## The target and the site

What is the target?

It is N-carbamoylputrescine amidase, also annotated as aliphatic amidase AmiE, an enzyme that releases putrescine from N-carbamoylputrescine. The sequence shown may be one domain of it.

Target sequence: MKNLSISFLHLAPITSDIAHNRKLVEQGVKVAAQQGAHWVITPELCIPGYLFMEAIGTDWILPQPDPWMNSFLGLVKEHSLTVFLSHPERDLATDKLYNTVFVINAEGEIIGKHRKVKALGGAESWSTSGWKINPIECDGIKTGILICADGYKNEIAQVFKDKGAQLLVSPVSWGPGHCGPDGEWEARSADTGLPMMVCNRSGKEEGELDYTLAESVVAQNGKRILEATSDRSVVLSFDWDVDSMSMISTEFERTYL

The binder is a minibinder of 84 residues.

Starting binder sequence: RKVYDMDKAEEMSTKELQQAMFSYLFDIVDLVDPKDKPFYNSLGWAIQRLNWNPNPDHKTLITSAKELYKLKKKLEKEHEERQR

Folding the sequences together gives this model.
Amino acid sequence: MKNLSISFLHLAPITSDIAHNRKLVEQGVKVAAQQGAHWVITPELCIPGYLFMEAIGTDWILPQPDPWMNSFLGLVKEHSLTVFLSHPERDLATDKLYNTVFVINAEGEIIGKHRKVKALGGAESWSTSGWKINPIECDGIKTGILICADGYKNEIAQVFKDKGAQLLVSPVSWGPGHCGPDGEWEARSADTGLPMMVCNRSGKEEGELDYTLAESVVAQNGKRILEATSDRSVVLSFDWDVDSMSMISTEFERTYL
Amino acid sequence: RKVYDMDKAEEMSTKELQQAMFSYLFDIVDLVDPKDKPFYNSLGWAIQRLNWNPNPDHKTLITSAKELYKLKKKLEKEHEERQR
């Protein structure tokens, strides 16, 4: 049995308060490390918040790594973690912006990234749709990344499965509402036969965007194995058996920030 | 995925109508060229605002769900014709 300790940073970022949110993510990483985490997963757009564009525009979005990212790589190395960090990026060659998840290894190196393929218009109009769908090998585990709406239909998940992904990681900002989520994460786990690890968030953003009932979920074989909500920032931790690709824990361990 | 019968839209709950509309909007997004920025952006806002609306007018939802279904079917037919 090979035990992988995984922590979701189920955070409540403050819209457009990048400095606050950077410290919040750093705090979450440190707490996860204290809990013995091997993997740390962050929710979609945890650094700027989901609705950042109207308040602070996009000029702050730099090519990665920027100075904060370099400092953060050092923090990850210090604690020997694998981290899935959601952070927008600017492509140096094209000047286009992407909603990106970076994978950082225990040596503090960016070993891969996924650019959201189903970048919605509206609040996400600042971003360009990614097109590459490639698993990233994280501690010997071929891992597919589905950012929020990437998981709505099976097409992207199926490409990860066909390319040998063994596990799906999904950073999201997906509050409960009349438009879901409504079984999509379970369906992806059933369609692909892969466990789906969904790191969601809490907090509220402008208007009626309320994540206090948004769920972080582990789904497998079409069923939710673990789920949690929070009305504030929390680290949700569990143990995973890599040999059997199955859950060890019976519940999330909660550590409030 | 749940399939909704728009011939019976007047019998559907507010939640069912919103779920149907969300499903149709996501299908429509997949059929639209993302380089048509004004239309593509409009669809993104429609999806997001549908999710955020706490007090939708039920009669308006019936009309909107039917119209989105018709648009989805129109775009699917046009897409199929381009594949010939």

Where does the binder sit, and what does it meet there?

It lies over target loops around K118 to S125 and P176 to C179, beside a helical stretch from A149 to I156. The surface is mixed: K118 and K153 are positive, D182 and E208 negative, Y152 and L120 offer greasy area, and G121 and G122 leave little side chain to grip. Two binder helices do most of the work. In helix 1, F22 and F26 pack against the target while D27 and D30 pair with its lysines. In helix 2, Y40, W45, Q48, L50 and N51 cover the loops.

How are designs judged?

Structures and outcomes here are both computed: the rankings come from predicted interfaces, not from measured binding. Each design is compared with the running best and replaces it only if it ranks better.

## Design 1

What happens with Q to W at position 19, F to L at position 22 and L to R at position 50?

Prediction: the design underperforms the running best in silico, so the start stays. Before the change, Q19 hydrogen-bonds to the target's D182, F22 packs on Y152 and C179, and L50 packs on C179. Afterwards the model settles on no reliable pose, so new contacts can't be read. One likely factor is the charge that R brings to a greasy contact, but the three substitutions can't be separated.

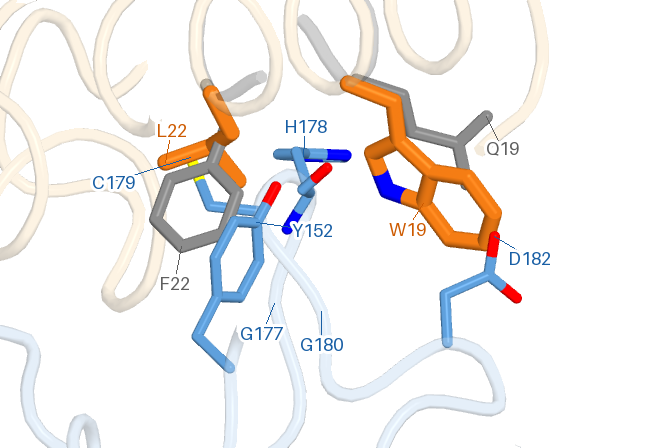
Q to W at position 19 and F to L at position 22, laid onto the earlier design's pose near target Y152, C179 and D182, with the old side chains gray, the new ones orange and the target's residues blue. Only one of the repeated predictions is pictured each time, with dashes for its possible hydrogen bonds; only those that persist from model to model count as bonds in the text.

## Design 2

What if helix 1 takes F to S at position 26 and helix 2 takes N to A at position 51?

Prediction: predicted affinity falls, and neither substitution is kept. F26 had packed on the target's L120, A149 and Y152; N51 had packed on G177 and C179 and hydrogen-bonded to the backbone of H178 and C179. The new pose is too uncertain to interpret. Both substitutions remove something useful, an aromatic ring in one case and a polar group in the other, which probably contributes.

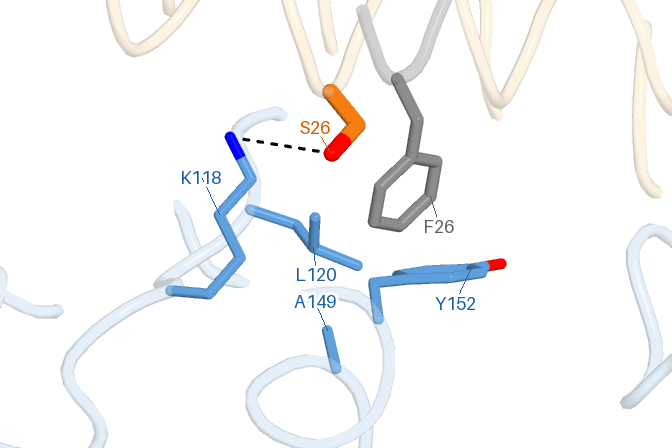
F to S at position 26, with target K118, L120, A149 and Y152.

## Design 3

How does the binder fare with D to M at position 27 in helix 1 and I to Y at position 47 in helix 2?

Prediction: the modelled interaction gets weaker, and the running best is unchanged. D27 had formed a salt bridge with the target's K153, while I47 only grazed L120 and C179. No trustworthy pose emerges for the pair. M carries no charge to offer K153, a plausible reason for the drop, though Y47 may share the blame.

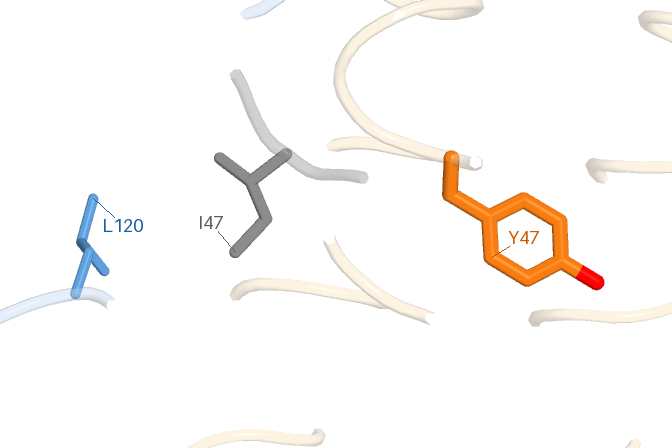
I to Y at position 47, laid onto the earlier design's pose near target L120.

## Design 4

Can helix 2 accept N to V at position 41, W to Y at position 45 and Q to W at position 48 together?

Prediction: this design ranks below the running best, which carries on without them. N41 had made only light contact with the target's G121, G122 and S125. W45 had packed on G122 and A123, and Q48 had hydrogen-bonded to Y50 and to the backbone of A123. The model can't place the new side chains with confidence. Losing polar groups at 41 and 48 may hurt, but no single substitution can be blamed.

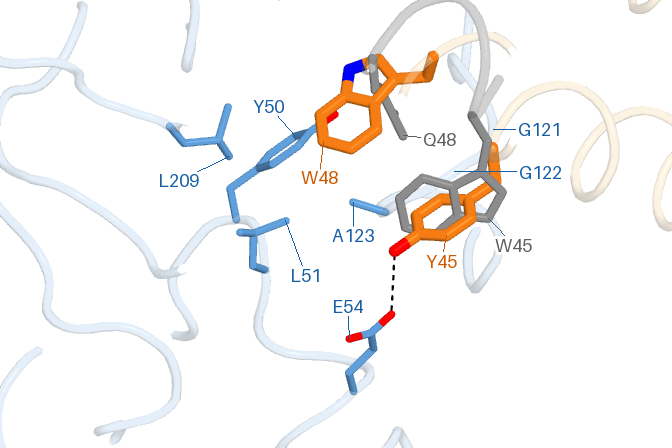
W to Y at position 45 and Q to W at position 48, with target Y50, G121, G122 and A123.

## Design 5

What does F to W at position 26, made alone, do to helix 1?

Prediction: the design outperforms the running best in silico, and W26 is carried forward. W26 packs on the same target residues as F26 did: L120, A149 and Y152. Elsewhere, Q18 loses its hydrogen bond to H178. The contact list doesn't show why the design improves; the larger aromatic surface of W is a reasonable guess.

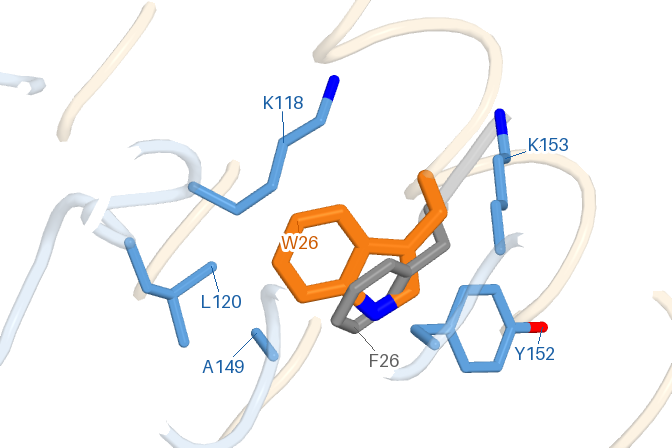
F to W at position 26, with target K118, L120, A149, Y152 and K153.

## Design 6

What follows from Q to I at position 19, F to A at position 22 and Y to P at position 40?

Prediction: predicted affinity falls by a wide margin, and W26 remains the only change carried. Q19 had merely grazed the target's D182, but F22 had packed on Y152 and C179, and Y40 had packed on G121 and hydrogen-bonded to the backbone of A119. The pose is no longer dependable. Two aromatic side chains disappear at once, which likely matters, although the shares are unknown.

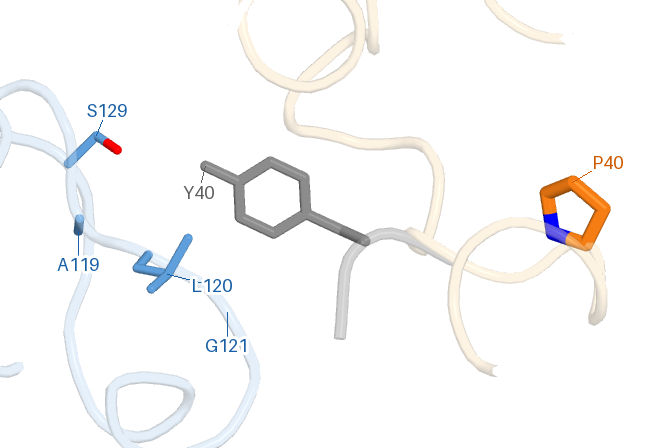
Y to P at position 40, laid onto the earlier design's pose near target A119, L120, G121 and S129.

## Design 7

Is there room for L to F at position 50 in helix 2?

Prediction: the design underperforms, and L50 stays. In the running best, L50 packs on the target's C179; with F50, the model gives no firm arrangement. As this substitution stands alone, the drop belongs to it. F is bulkier than L and may fit poorly here, though without a reliable pose that remains an inference.

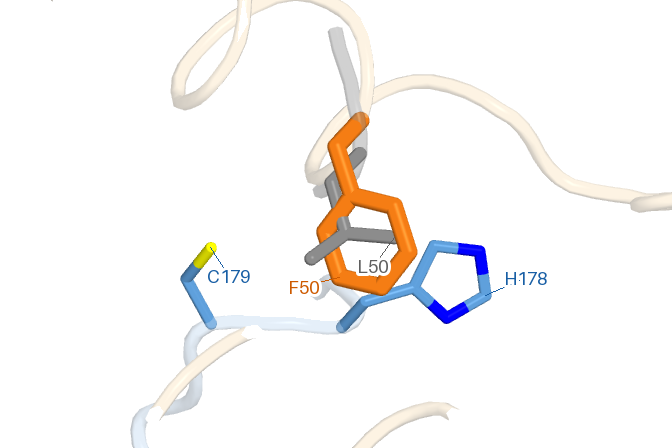
L to F at position 50, with target H178 and C179.

## Design 8

What do Q to L at position 18, S to D at position 23 and L to Q at position 25 do together in helix 1?

Prediction: the modelled interaction gets far stronger, and all three substitutions join W26 in the running best. L18 now packs on the target's H178, D23 gains a hydrogen bond to Y152 and a salt bridge with K153, and Q25 packs on L120. The binder also shifts: T14 packs on H178 and K15 pairs with D182, while W26 gives up its packing on L120 and A149. Opposite charges at D23 and K153 probably help, but the three substitutions came together and none can claim the gain.

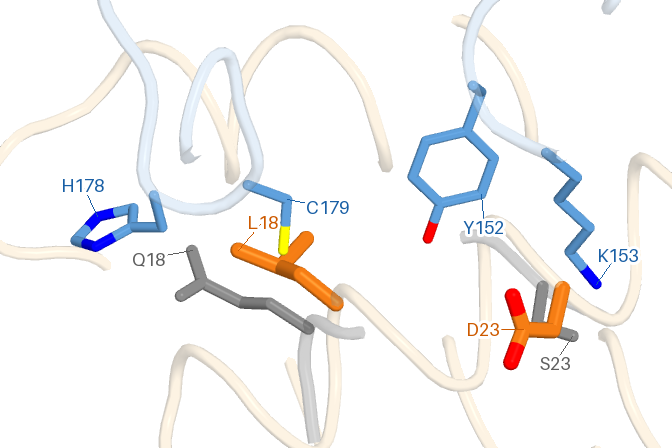
Q to L at position 18 and S to D at position 23, with the old binder laid onto the new pose near target Y152, K153, H178 and C179.

## Design 9

What does Q to Y at position 19 do on its own?

Prediction: predicted affinity drops sharply, and Q19 is retained. This happens even though Y19 packs on the target's K118, L120, Y152 and C179, where Q19 had barely met Y152 and C179. The pose shifts again, costing K15 its salt bridge with D182 and D23 its hydrogen bond to Y152. The larger side chain may displace its neighbours, so its own added contacts needn't be a net gain.

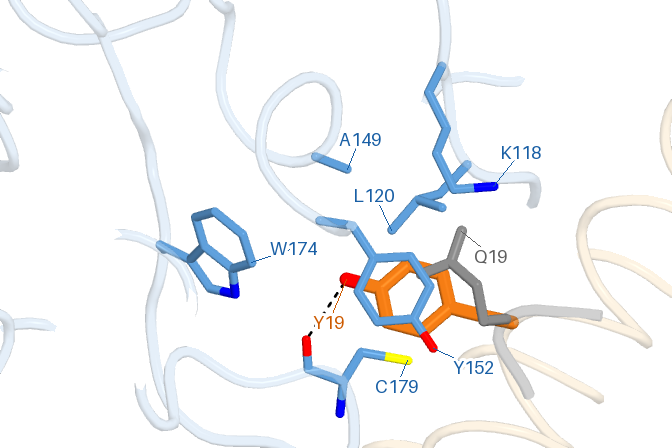
Q to Y at position 19, with the old binder laid onto the new pose near target K118, L120, Y152 and C179.

## Design 10

Does Q to D at position 48 change the picture in helix 2?

Prediction: the design performs about level with the running best, so Q48 is kept. D48 still hydrogen-bonds to the backbone of the target's A123 but loses the bond to Y50. Other contacts move both ways: F22 gains packing on L120 and A149, while W26 loses a hydrogen bond to E155. Both side chains are polar, which may be why the swap is tolerated.

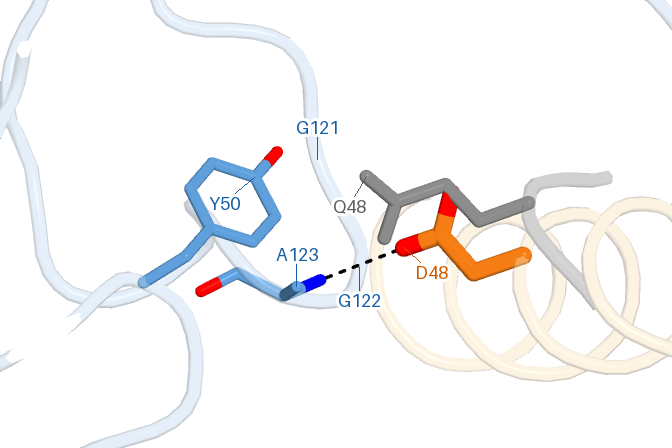
Q to D at position 48, with target Y50, G121, G122 and A123.

## Design 11

How do Y to V at position 40 and N to T at position 51 fare as a pair?

Prediction: the modelled interaction weakens, and both originals stay. Y40 had packed on the target's G121, whereas V40 finds no steady partner. N51 had packed on G177 and hydrogen-bonded to the backbone of H178 and C179; T51 only skims H178 and C179. The smaller V and the lost hydrogen bonds at 51 both plausibly contribute, in unknown proportion.

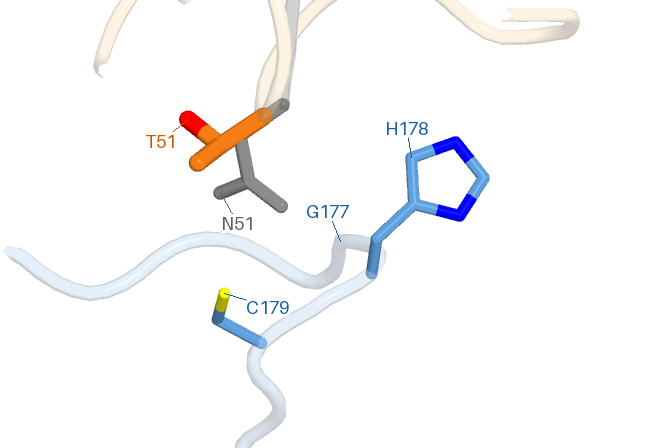
N to T at position 51, with target G177, H178 and C179.

## Design 12

Would M, flexible and greasy, suit position 19 in place of Q?

Prediction: it underperforms by a large margin, and Q19 stays once more. M19 packs on the target's Y152 and C179, which Q19 had only brushed. Meanwhile D23 loses both its hydrogen bond to Y152 and its salt bridge with K153, and F22 no longer packs on Y152. The lost charge pairing is a likely part of the cost.

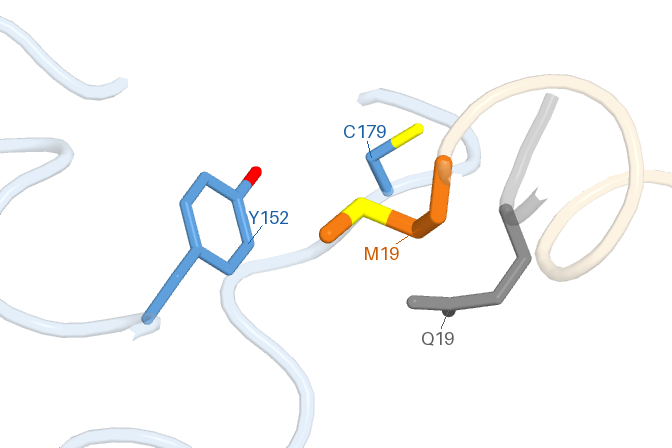
Q to M at position 19, with target Y152 and C179.

## Design 13

What becomes of helix 2 with N to T at position 41 and N to K at position 51?

Prediction: predicted affinity falls steeply, and neither substitution is adopted. N41 had packed on the target's S125, and N51 had held G177, H178 and C179 through packing and hydrogen bonds. No confident placement replaces them. K is longer than N and charged, so it probably can't take over N51's role, but T41 may also contribute.

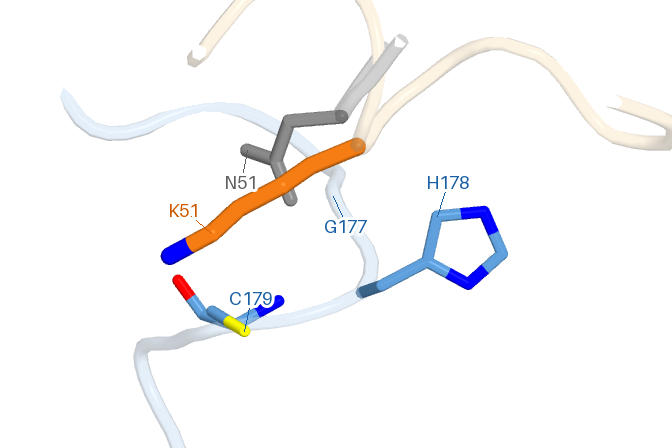
N to K at position 51, laid onto the earlier design's pose near target G177, H178 and C179.

## Design 14

What is the effect of G to A at position 44 combined with I to Y at position 47?

Prediction: the pair outperforms the running best, and both substitutions are carried forward. A44 packs on the target's G121, where G44 had only touched G122; Y47 just reaches C179. N41 gains a hydrogen bond to the backbone of G122, though D23 loses its bond to Y152. The small methyl group of A may add useful contact, but the gain can't be divided between the two.

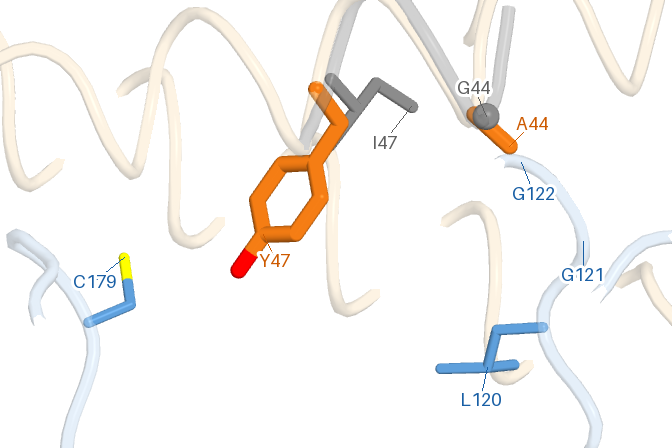
G to A at position 44 and I to Y at position 47, with target L120, G121, G122 and C179.

## Design 15

Does N to E at position 53, in the loop after helix 2, matter?

Prediction: hardly at all; the design ranks roughly even with the running best, and N53 remains. The backbone of residue 53 hydrogen-bonds to the target's H178 before and after, so that contact doesn't depend on the side chain. E53 does sit near E208, a like charge that may offset any benefit.

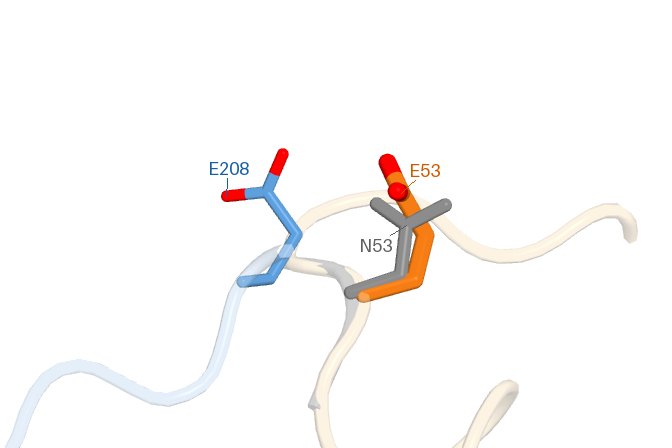
N to E at position 53, with target E208.

## Design 16

What if K to Y at position 15, L to N at position 18 and L to A at position 50 arrive together?

Prediction: the design falls far behind the running best, and none of the three is taken up. K15 had formed a salt bridge with the target's D182, L18 had packed on H178, and L50 had only lightly touched H178. The new pose can't be trusted. Y has no positive charge to pair with D182, a probable but not isolated cause.

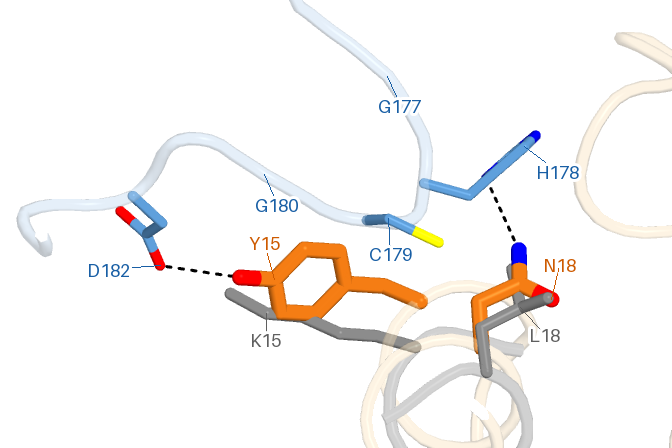
K to Y at position 15 and L to N at position 18, with target G177, H178, C179 and D182.

## The overall best

Which design finishes first?

Design 14 does, with a predicted interface ranked far above the start. It carries L18, D23, Q25, W26, A44 and Y47.

Final binder sequence: RKVYDMDKAEEMSTKELLQAMFDYQWDIVDLVDPKDKPFYNSLAWAYQRLNWNPNPDHKTLITSAKELYKLKKKLEKEHEERQR

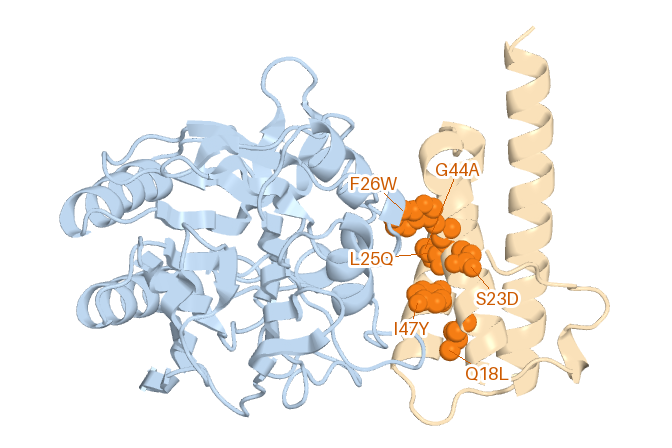
The whole final complex, with the target pale blue, the binder pale orange and the side chains that differ from the start shown as orange spheres.

## What this target wants from a binder

Which positions carry the interface, and what should each hold?

In helix 1, the predictions favor a large aromatic at 26, where W beats F in a clean comparison. They also favor acids facing the target's K118 and K153, with D23 and D30 in those roles, and K15 facing D182. L18 against H178 belongs to the strongest step, though its share is unknown. F22 is best left aromatic, since L and A appear only in losing combinations.

In helix 2, N51 deserves protection: A, T and K all appear in weaker designs, though always with a partner. Y40, N41 and W45 likewise have no successful replacement, again without isolated proof. A44 suits the glycine-rich loop in the winning pair. Y47 is ambiguous, appearing in one losing pair and one winning pair.

What should be avoided?

Position 19 is the clearest warning: Y and M each lose badly alone, despite packing on more of the target, so Q is favored. At 50, F loses alone, and R and A lose in company, so L is the safer choice. Positions 48 and 53 are more forgiving, as D48 and E53 change little. The broader lesson is that added contacts don't guarantee a better prediction; a substitution must also leave its neighbours' contacts in place.